The target is a bacterial holo-[acyl-carrier-protein] synthase.

Target sequence: MLDIEIKGTGIDIIEVSRVNRLIDKYGDDFISKVFTENEWRYCSSKSNPSIHLSLRIAAKEAVAKALGWQKHSIPWKDIEYNVDDEVPKVILNGRLKALAVERGIHKIIVSGTHSKEYAVCNAIAVSK

Starting nanobody, numbered sequentially along the chain: QVQLQESGGGLVQAGDSLRLSCTTSGSISSFLKLGWFRQAPGEEREFGASIQSRRPPEYADSVKGRFTISRDNAKNTVYLQMNSLKAEDTAVYYCAAEGLEGGYNFGEPYYWGQGTQVTVSS

Co-folded model of the target and the binder:
Amino acid sequence: MLDIEIKGTGIDIIEVSRVNRLIDKYGDDFISKVFTENEWRYCSSKSNPSIHLSLRIAAKEAVAKALGWQKHSIPWKDIEYNVDDEVPKVILNGRLKALAVERGIHKIIVSGTHSKEYAVCNAIAVSK
Amino acid sequence: QVQLQESGGGLVQAGDSLRLSCTTSGSISSFLKLGWFRQAPGEEREFGASIQSRRPPEYADSVKGRFTISRDNAKNTVYLQMNSLKAEDTAVYYCAAEGLEGGYNFGEPYYWGQGTQVTVSS
């Protein structure tokens, strides 16, 4: 029998037009601060990169909330949202990984979706 | 909390040069953009110059060619070198930084310094 404990949850919604404005205004300064190389490579290959980039921001926000990160300064690149063909996965590094270990969190389950105007993602932090 | 502190203002004569400094309390590389604004008495605050790490600096037309913005990441400092100063450059000069924050308030907050007075006499 598997004992699974929910250690936290998070949800976030991001306006795609806001991400578009950030890209227009700051360019690579914004991109390189927020997204890993893998995330940028995946999103830039899509017909509308901003939608997929917005989903990564929503995912990073949701994951930080689920981990109990209390600061407004999220170490964005410590959270990588990775999509294999069917199931999104979260890869943690740095300070967010350290927080997950401290809280006994083994896995983070994410589910995200988008429309033309919004991206939303939830996250569930679980023990084994 | 982010803090910006300007220095280097003062009274100079037309044609002189002056160098303003703005020191940040955190790593300067954490900001999306840094810059200088100015406000003459009775006027609205206006853009002077801005700097990003991956784009050329931008300047208001009124200062282009005379002012140079630069940064020293190791010292967490942004500079404004002001040459060929004119009486019309008299203003309070404000350092500004544009950040990026997450959480419920995902956005690009603006941070302002207290300002430093530059007075250019004829």

All structures and outcomes described here are computed predictions, and none comes from an experiment.

## Round 1: L32Q/G102T

In the binder, L32 of CDR1 packs against target Y26, F30 and K33, while G102 of CDR3 makes a backbone-to-backbone hydrogen bond with target H72. For L32Q/G102T, the predicted binding verdict is strongly unfavorable. No reliable complex emerges. Glutamine may be too polar for the aromatic patch, or threonine may strain the loop.

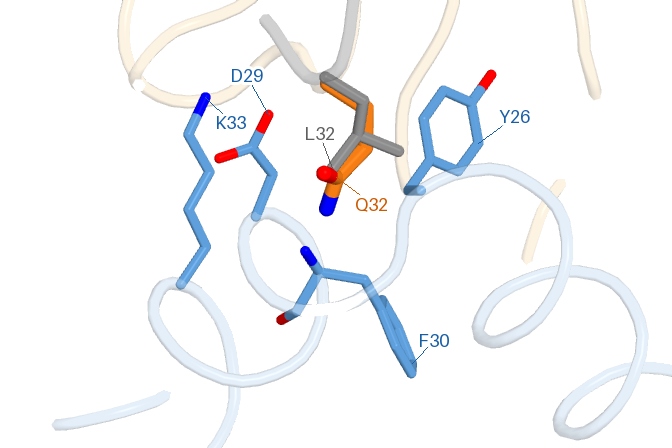
L32Q beside target Y26, D29, F30 and K33, with the old side chain in gray, the new one in orange and target residues in blue. Here and below, any dashes link polar atoms that lie close in one sampled model; some don't hold up in repeat predictions, and the text doesn't count them.

## Round 2: L32V/E108S

Binder L32 is changed again, now with E108 of CDR3, which rests on target L22. Predicted binding by the L32V/E108S variant trails that of the parent sequence, still the starting design. Its placement on the target is uncertain. Both side chains become shorter, so either may fail to reach its partners.

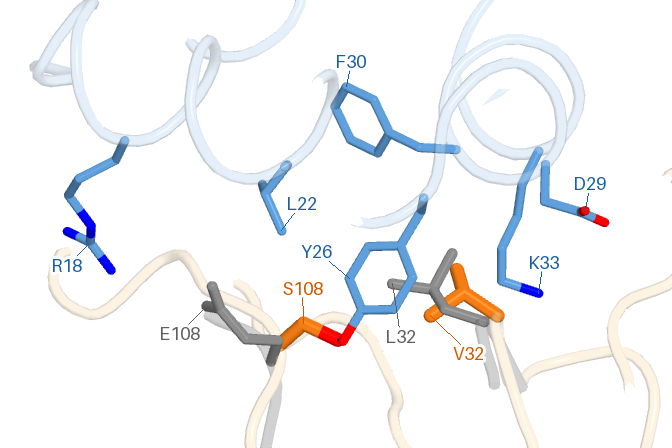
L32V/E108S with target R18, L22, Y26, D29, F30 and K33.

## Round 3: L32I/E108M

The same binder positions, facing the target's aromatic patch and L22, receive isoleucine and methionine. With L32I/E108M, the binder is expected to bind about as well as before. I32 keeps leucine's partners and adds target D29, and M108 lies against target L22 and Y26. Preserving size and nonpolar surface probably preserves the packing, but the parent sequence stays in place.

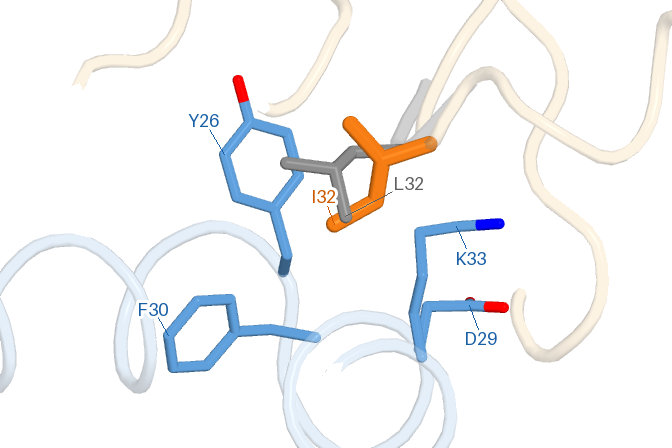
L32I with target Y26, D29, F30 and K33.

## Round 4: S30D/P56R

Binder S30 in CDR1 hydrogen-bonds through its backbone to target K33, and P56 in CDR2 has no lasting contact. S30D/P56R leaves the modelled hold on the target tighter, and the variant becomes the parent sequence.

D30 keeps the backbone bond, and R56 remains without a steady partner. Binder F106 gains contact with target E61, while binder S29 loses its bond to target K33. These shifts do not clearly explain the gain, although a negative charge near the target's lysine could help.

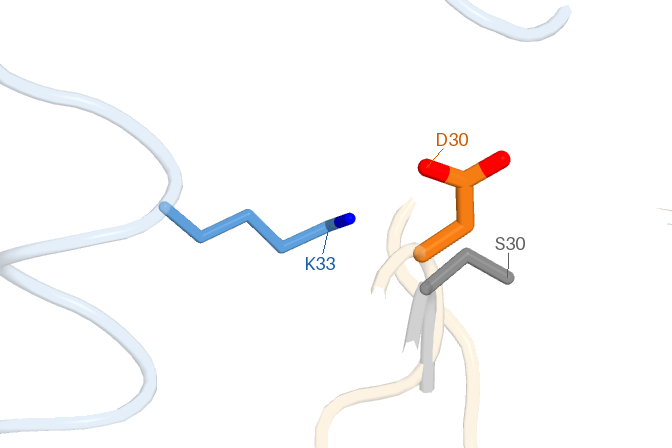
S30D with target K33.

## Round 5: I28T/N105G

Neither binder I28 in CDR1 nor N105 in CDR3 touches the target consistently. I28T/N105G leaves predicted binding essentially unchanged and is not retained. T28 stays uninvolved, G105 grazes target E61, and binder Y104 settles against target Q70 and H72. The replaced side chains apparently contribute little directly.

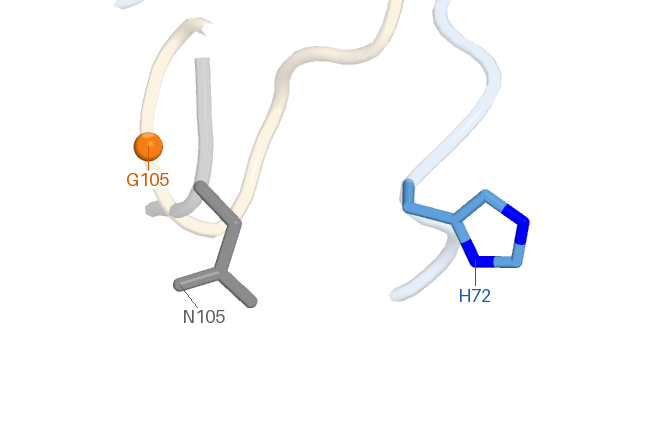
N105G with target H72.

## Round 6: R54N/N105Q

Binder R54 in CDR2 lies along helical target residues D28, D29 and S32, hydrogen-bonding to D29 through its backbone and also to S32. Binder N105 has no steady partner. Carrying R54N/N105Q, the binder is predicted to bind worse than the parent sequence.

N54 only brushes target D29, Q105 only brushes target R18, and binder F106 leaves target E61. Binder S29 and L32 gain contact with target K33, but this seems not to offset the lost packing and hydrogen bonds at position 54.

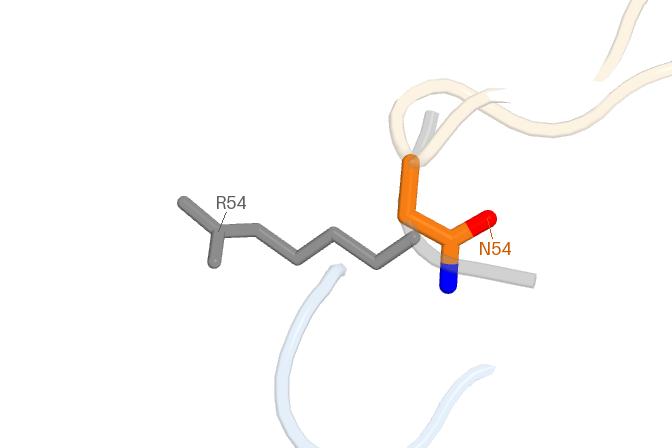
R54N, with the previous binder laid onto the new pose and no target residue near enough to draw.

## Round 7: R54Y/E101P

Binder R54, on the target's D28–S32 stretch, is replaced together with E101 of CDR3, which packs against target H72. For R54Y/E101P, the computed binding verdict is unfavorable.

Y54 keeps the backbone bond and packs on target D29 and S32, but loses D28 and the hydrogen bond to S32. P101 gives up target H72 and barely reaches W76, and binder F106 again leaves target E61. Either a poorly fitting ring or a stiffened CDR3 could be responsible.

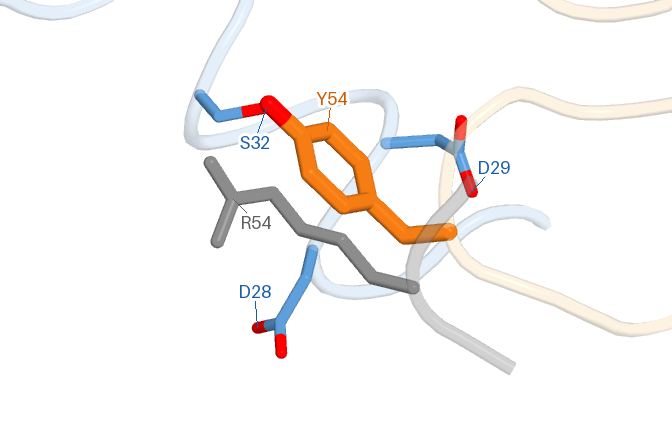
R54Y with target D28, D29 and S32.

## Round 8: Q52G/E101P

Binder Q52 in CDR2 hydrogen-bonds to the backbone of target Y26 and to D29, against which it also packs. Binder E101 rests on target H72. Predicted binding by the Q52G/E101P variant falls far behind that of the parent sequence, and no dependable pose is found. As E101P also appears in the milder setback of round 7, removing the glutamine bridge plausibly adds to the damage.

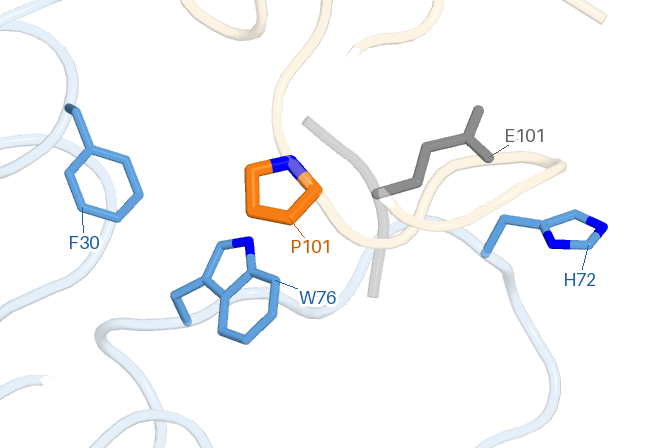
E101P near target F30, H72 and W76, with the variant laid onto the parent's pose.

## Round 9: K33V/R54S

Binder K33 in CDR1 packs against target Y26, and binder R54 covers target D28, D29 and S32. With K33V/R54S, the binder is expected to bind much worse. The model cannot place it with confidence. Two long side chains become short, which may leave both patches poorly covered.

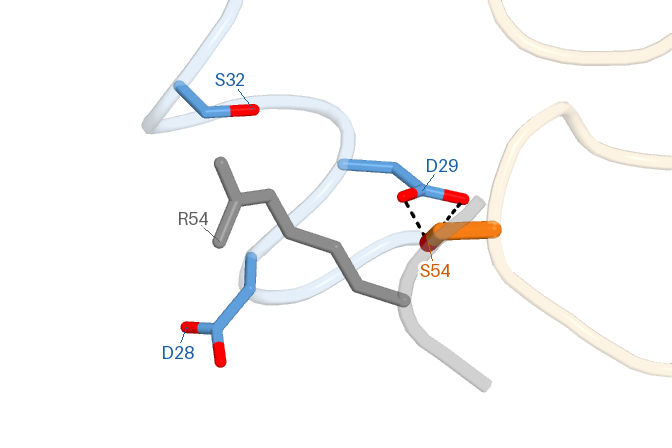
R54S with target D28, D29 and S32.

## Round 10: D30Q/E108W

Binder D30 bonds through its backbone to target K33. In the current parent sequence, E108 forms a salt bridge with target R18 besides touching L22. D30Q/E108W leaves the predicted hold far looser, with no trustworthy pose. Two negative charges near basic target residues disappear. Since uncharged methionine is tolerated at 108 in round 3, tryptophan's bulk or the loss of D30 may matter more than the salt bridge.

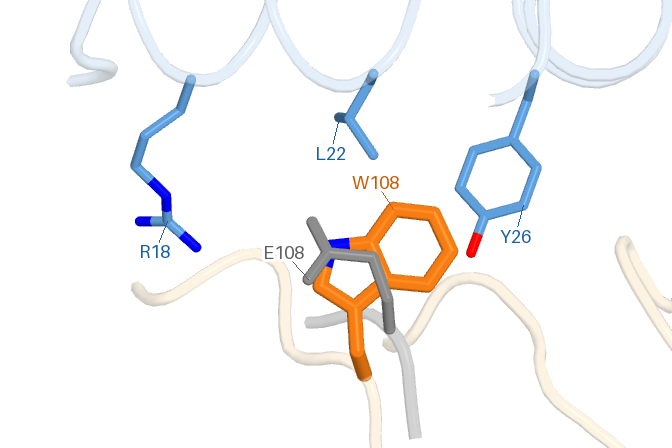
E108W with target R18, L22 and Y26.

## Round 11: F31I/R54L

Binder F31 in CDR1 only skims target K33, while binder R54 spans target D28, D29 and S32. F31I/R54L strengthens predicted binding, and this variant becomes the parent sequence.

I31 remains peripheral. L54 loses target S32 but keeps the packing on D28 and D29 and the backbone bond to D29. Binder D30 trades target K33 for packing and a hydrogen bond with S73, and binder S29 regains its bond to target K33. Binder S53 loses a hydrogen bond to target D29, and L100 loses contact with target K33.

Position 54 therefore seems to need fit more than charge: asparagine and tyrosine both lose target D28, whereas leucine keeps it. The gain could equally come from F31I repositioning CDR1.

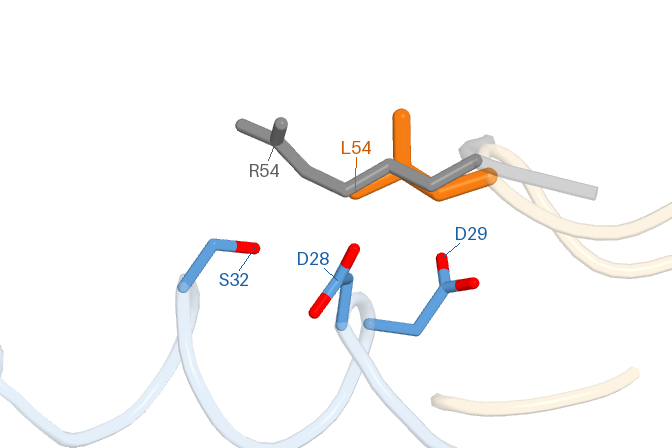
R54L with target D28, D29 and S32.

## Round 12: Q52S/N105G

Binder Q52 links target Y26 and D29, and N105 now just touches target E61. Carrying Q52S/N105G, the binder is predicted to bind far worse than the parent sequence.

S52 keeps the bond to target D29 but loses Y26, and G105 grazes target D12 and R18. Binder R55 loses target K25 and Y26, and the E108 salt bridge breaks. New contacts, including a salt bridge from binder R56 to target D28, do not compensate. Serine is probably too short, although N105G may cost more here than in round 5.

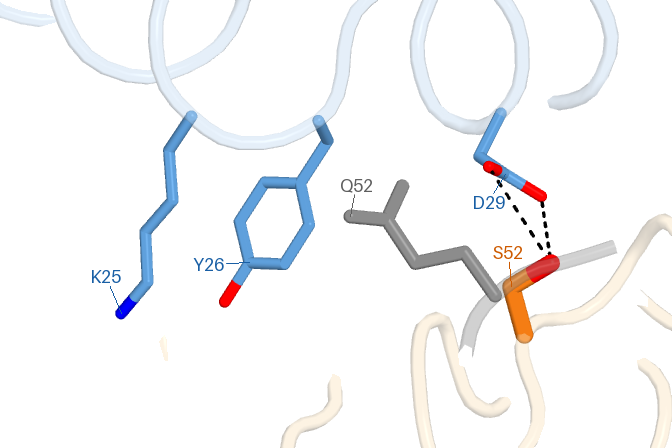
Q52S with target K25, Y26 and D29.

## Round 13: G102P/N105G

Binder G102 pairs its backbone with that of target H72, and N105 lightly contacts target E61. For G102P/N105G, the predicted binding verdict is strongly unfavorable.

P102 packs on target H72 and S73 without the hydrogen bond, and G105 bonds through its backbone to target R18. Binder L100 loses target W76, E101 loses H72, and D30 stops packing on S73. Proline has no amide hydrogen and restricts the backbone, so, like threonine earlier, it may disrupt a conformation that glycine allows.

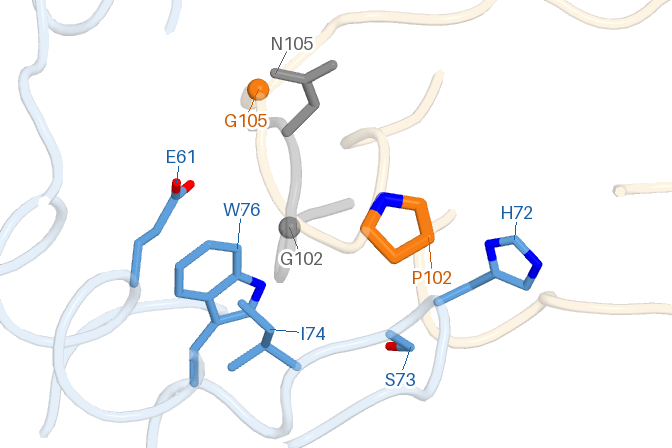
G102P/N105G with target E61, H72, S73, I74 and W76.

## Round 14: K33V/N105G

Binder K33 lies against target Y26, and N105 sits at the margin of target E61. Modelled binding by the K33V/N105G variant trails far behind that of the parent sequence.

V33 still touches target Y26, and G105 again bonds to target R18. As in round 13, packing is lost between binder L100 and target W76 and between binder D30 and target S73, which casts suspicion on the shared N105G. However, K33V also accompanies a large loss in round 9, so both may contribute.

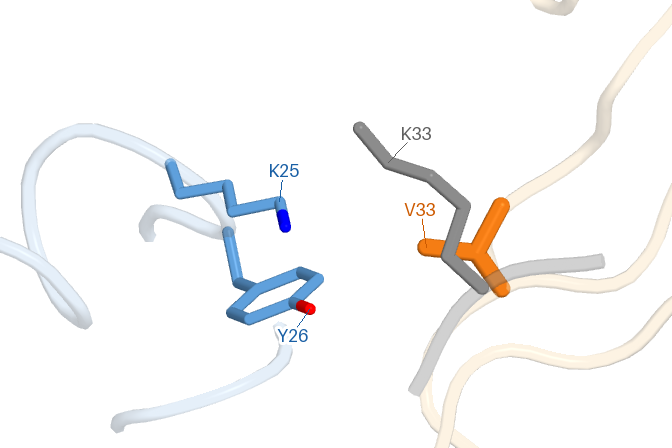
K33V with target K25 and Y26.

## Round 15: L32N/Y110N

Binder L32 packs against target Y26 and K33, whereas Y110 in CDR3 has no stable target contact. With L32N/Y110N, the binder is expected to bind much worse, and no convincing complex forms. The result echoes round 1 in suggesting that an amide suits position 32 poorly, though Y110 might also support the loop.

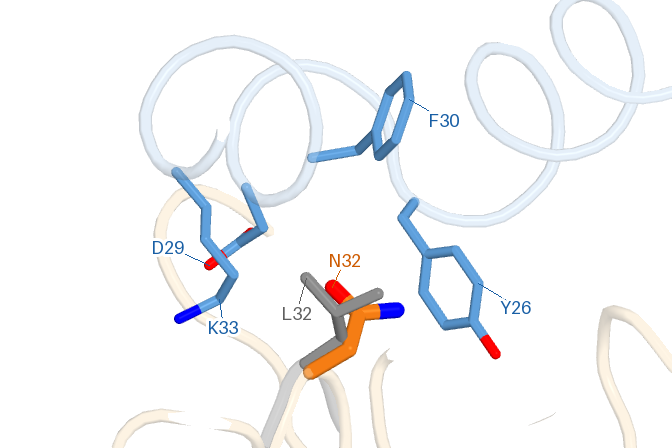
L32N near target Y26, D29, F30 and K33, with the variant laid onto the parent's pose.

## What the predictions favor

The best design is that of round 11, carrying S30D/F31I/R54L/P56R. It is predicted to bind far better than the starting nanobody, with moderate confidence in the interface.

Final sequence: QVQLQESGGGLVQAGDSLRLSCTTSGSISDILKLGWFRQAPGEEREFGASIQSLRRPEYADSVKGRFTISRDNAKNTVYLQMNSLKAEDTAVYYCAAEGLEGGYNFGEPYYWGQGTQVTVSS

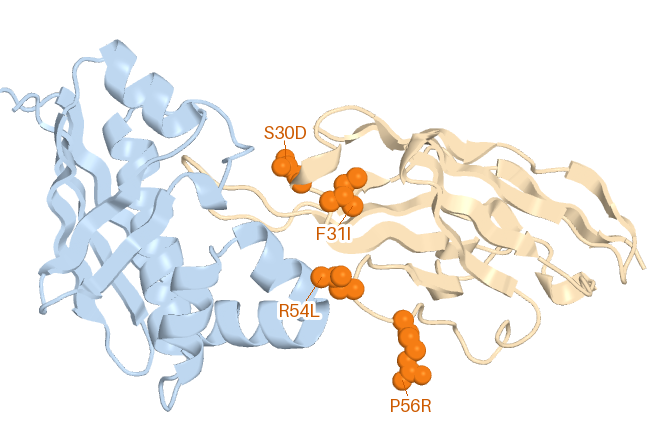
The final complex, with the target in pale blue, the binder in pale orange and side chains that differ from the start as orange spheres.

The predictions favor a binder that surrounds target Y26, using a leucine-sized hydrophobe at 32, long side chains at 33 and 55, and E98, which also pairs with target K25. Against target D28 and D29, they favor a glutamine at 52 that reaches back to Y26, and leucine at 54. Aspartate at 30 suits the region of target K33 and S73.

In CDR3, binder L100 and F106, never mutated, cover the nonpolar surface around target L22 and W76. G102 and G103 supply backbone bonds to target H72 and E61, and position 108 appears to accept glutamate or methionine over target L22.

Because every mutation is tested in a pair, individual preferences remain inferences. The predictions argue against polar or smaller residues at binder position 32, shortening 33 or 52, proline at 101, replacing G102, and serine or tryptophan at 108. They also suggest caution with glycine at 105.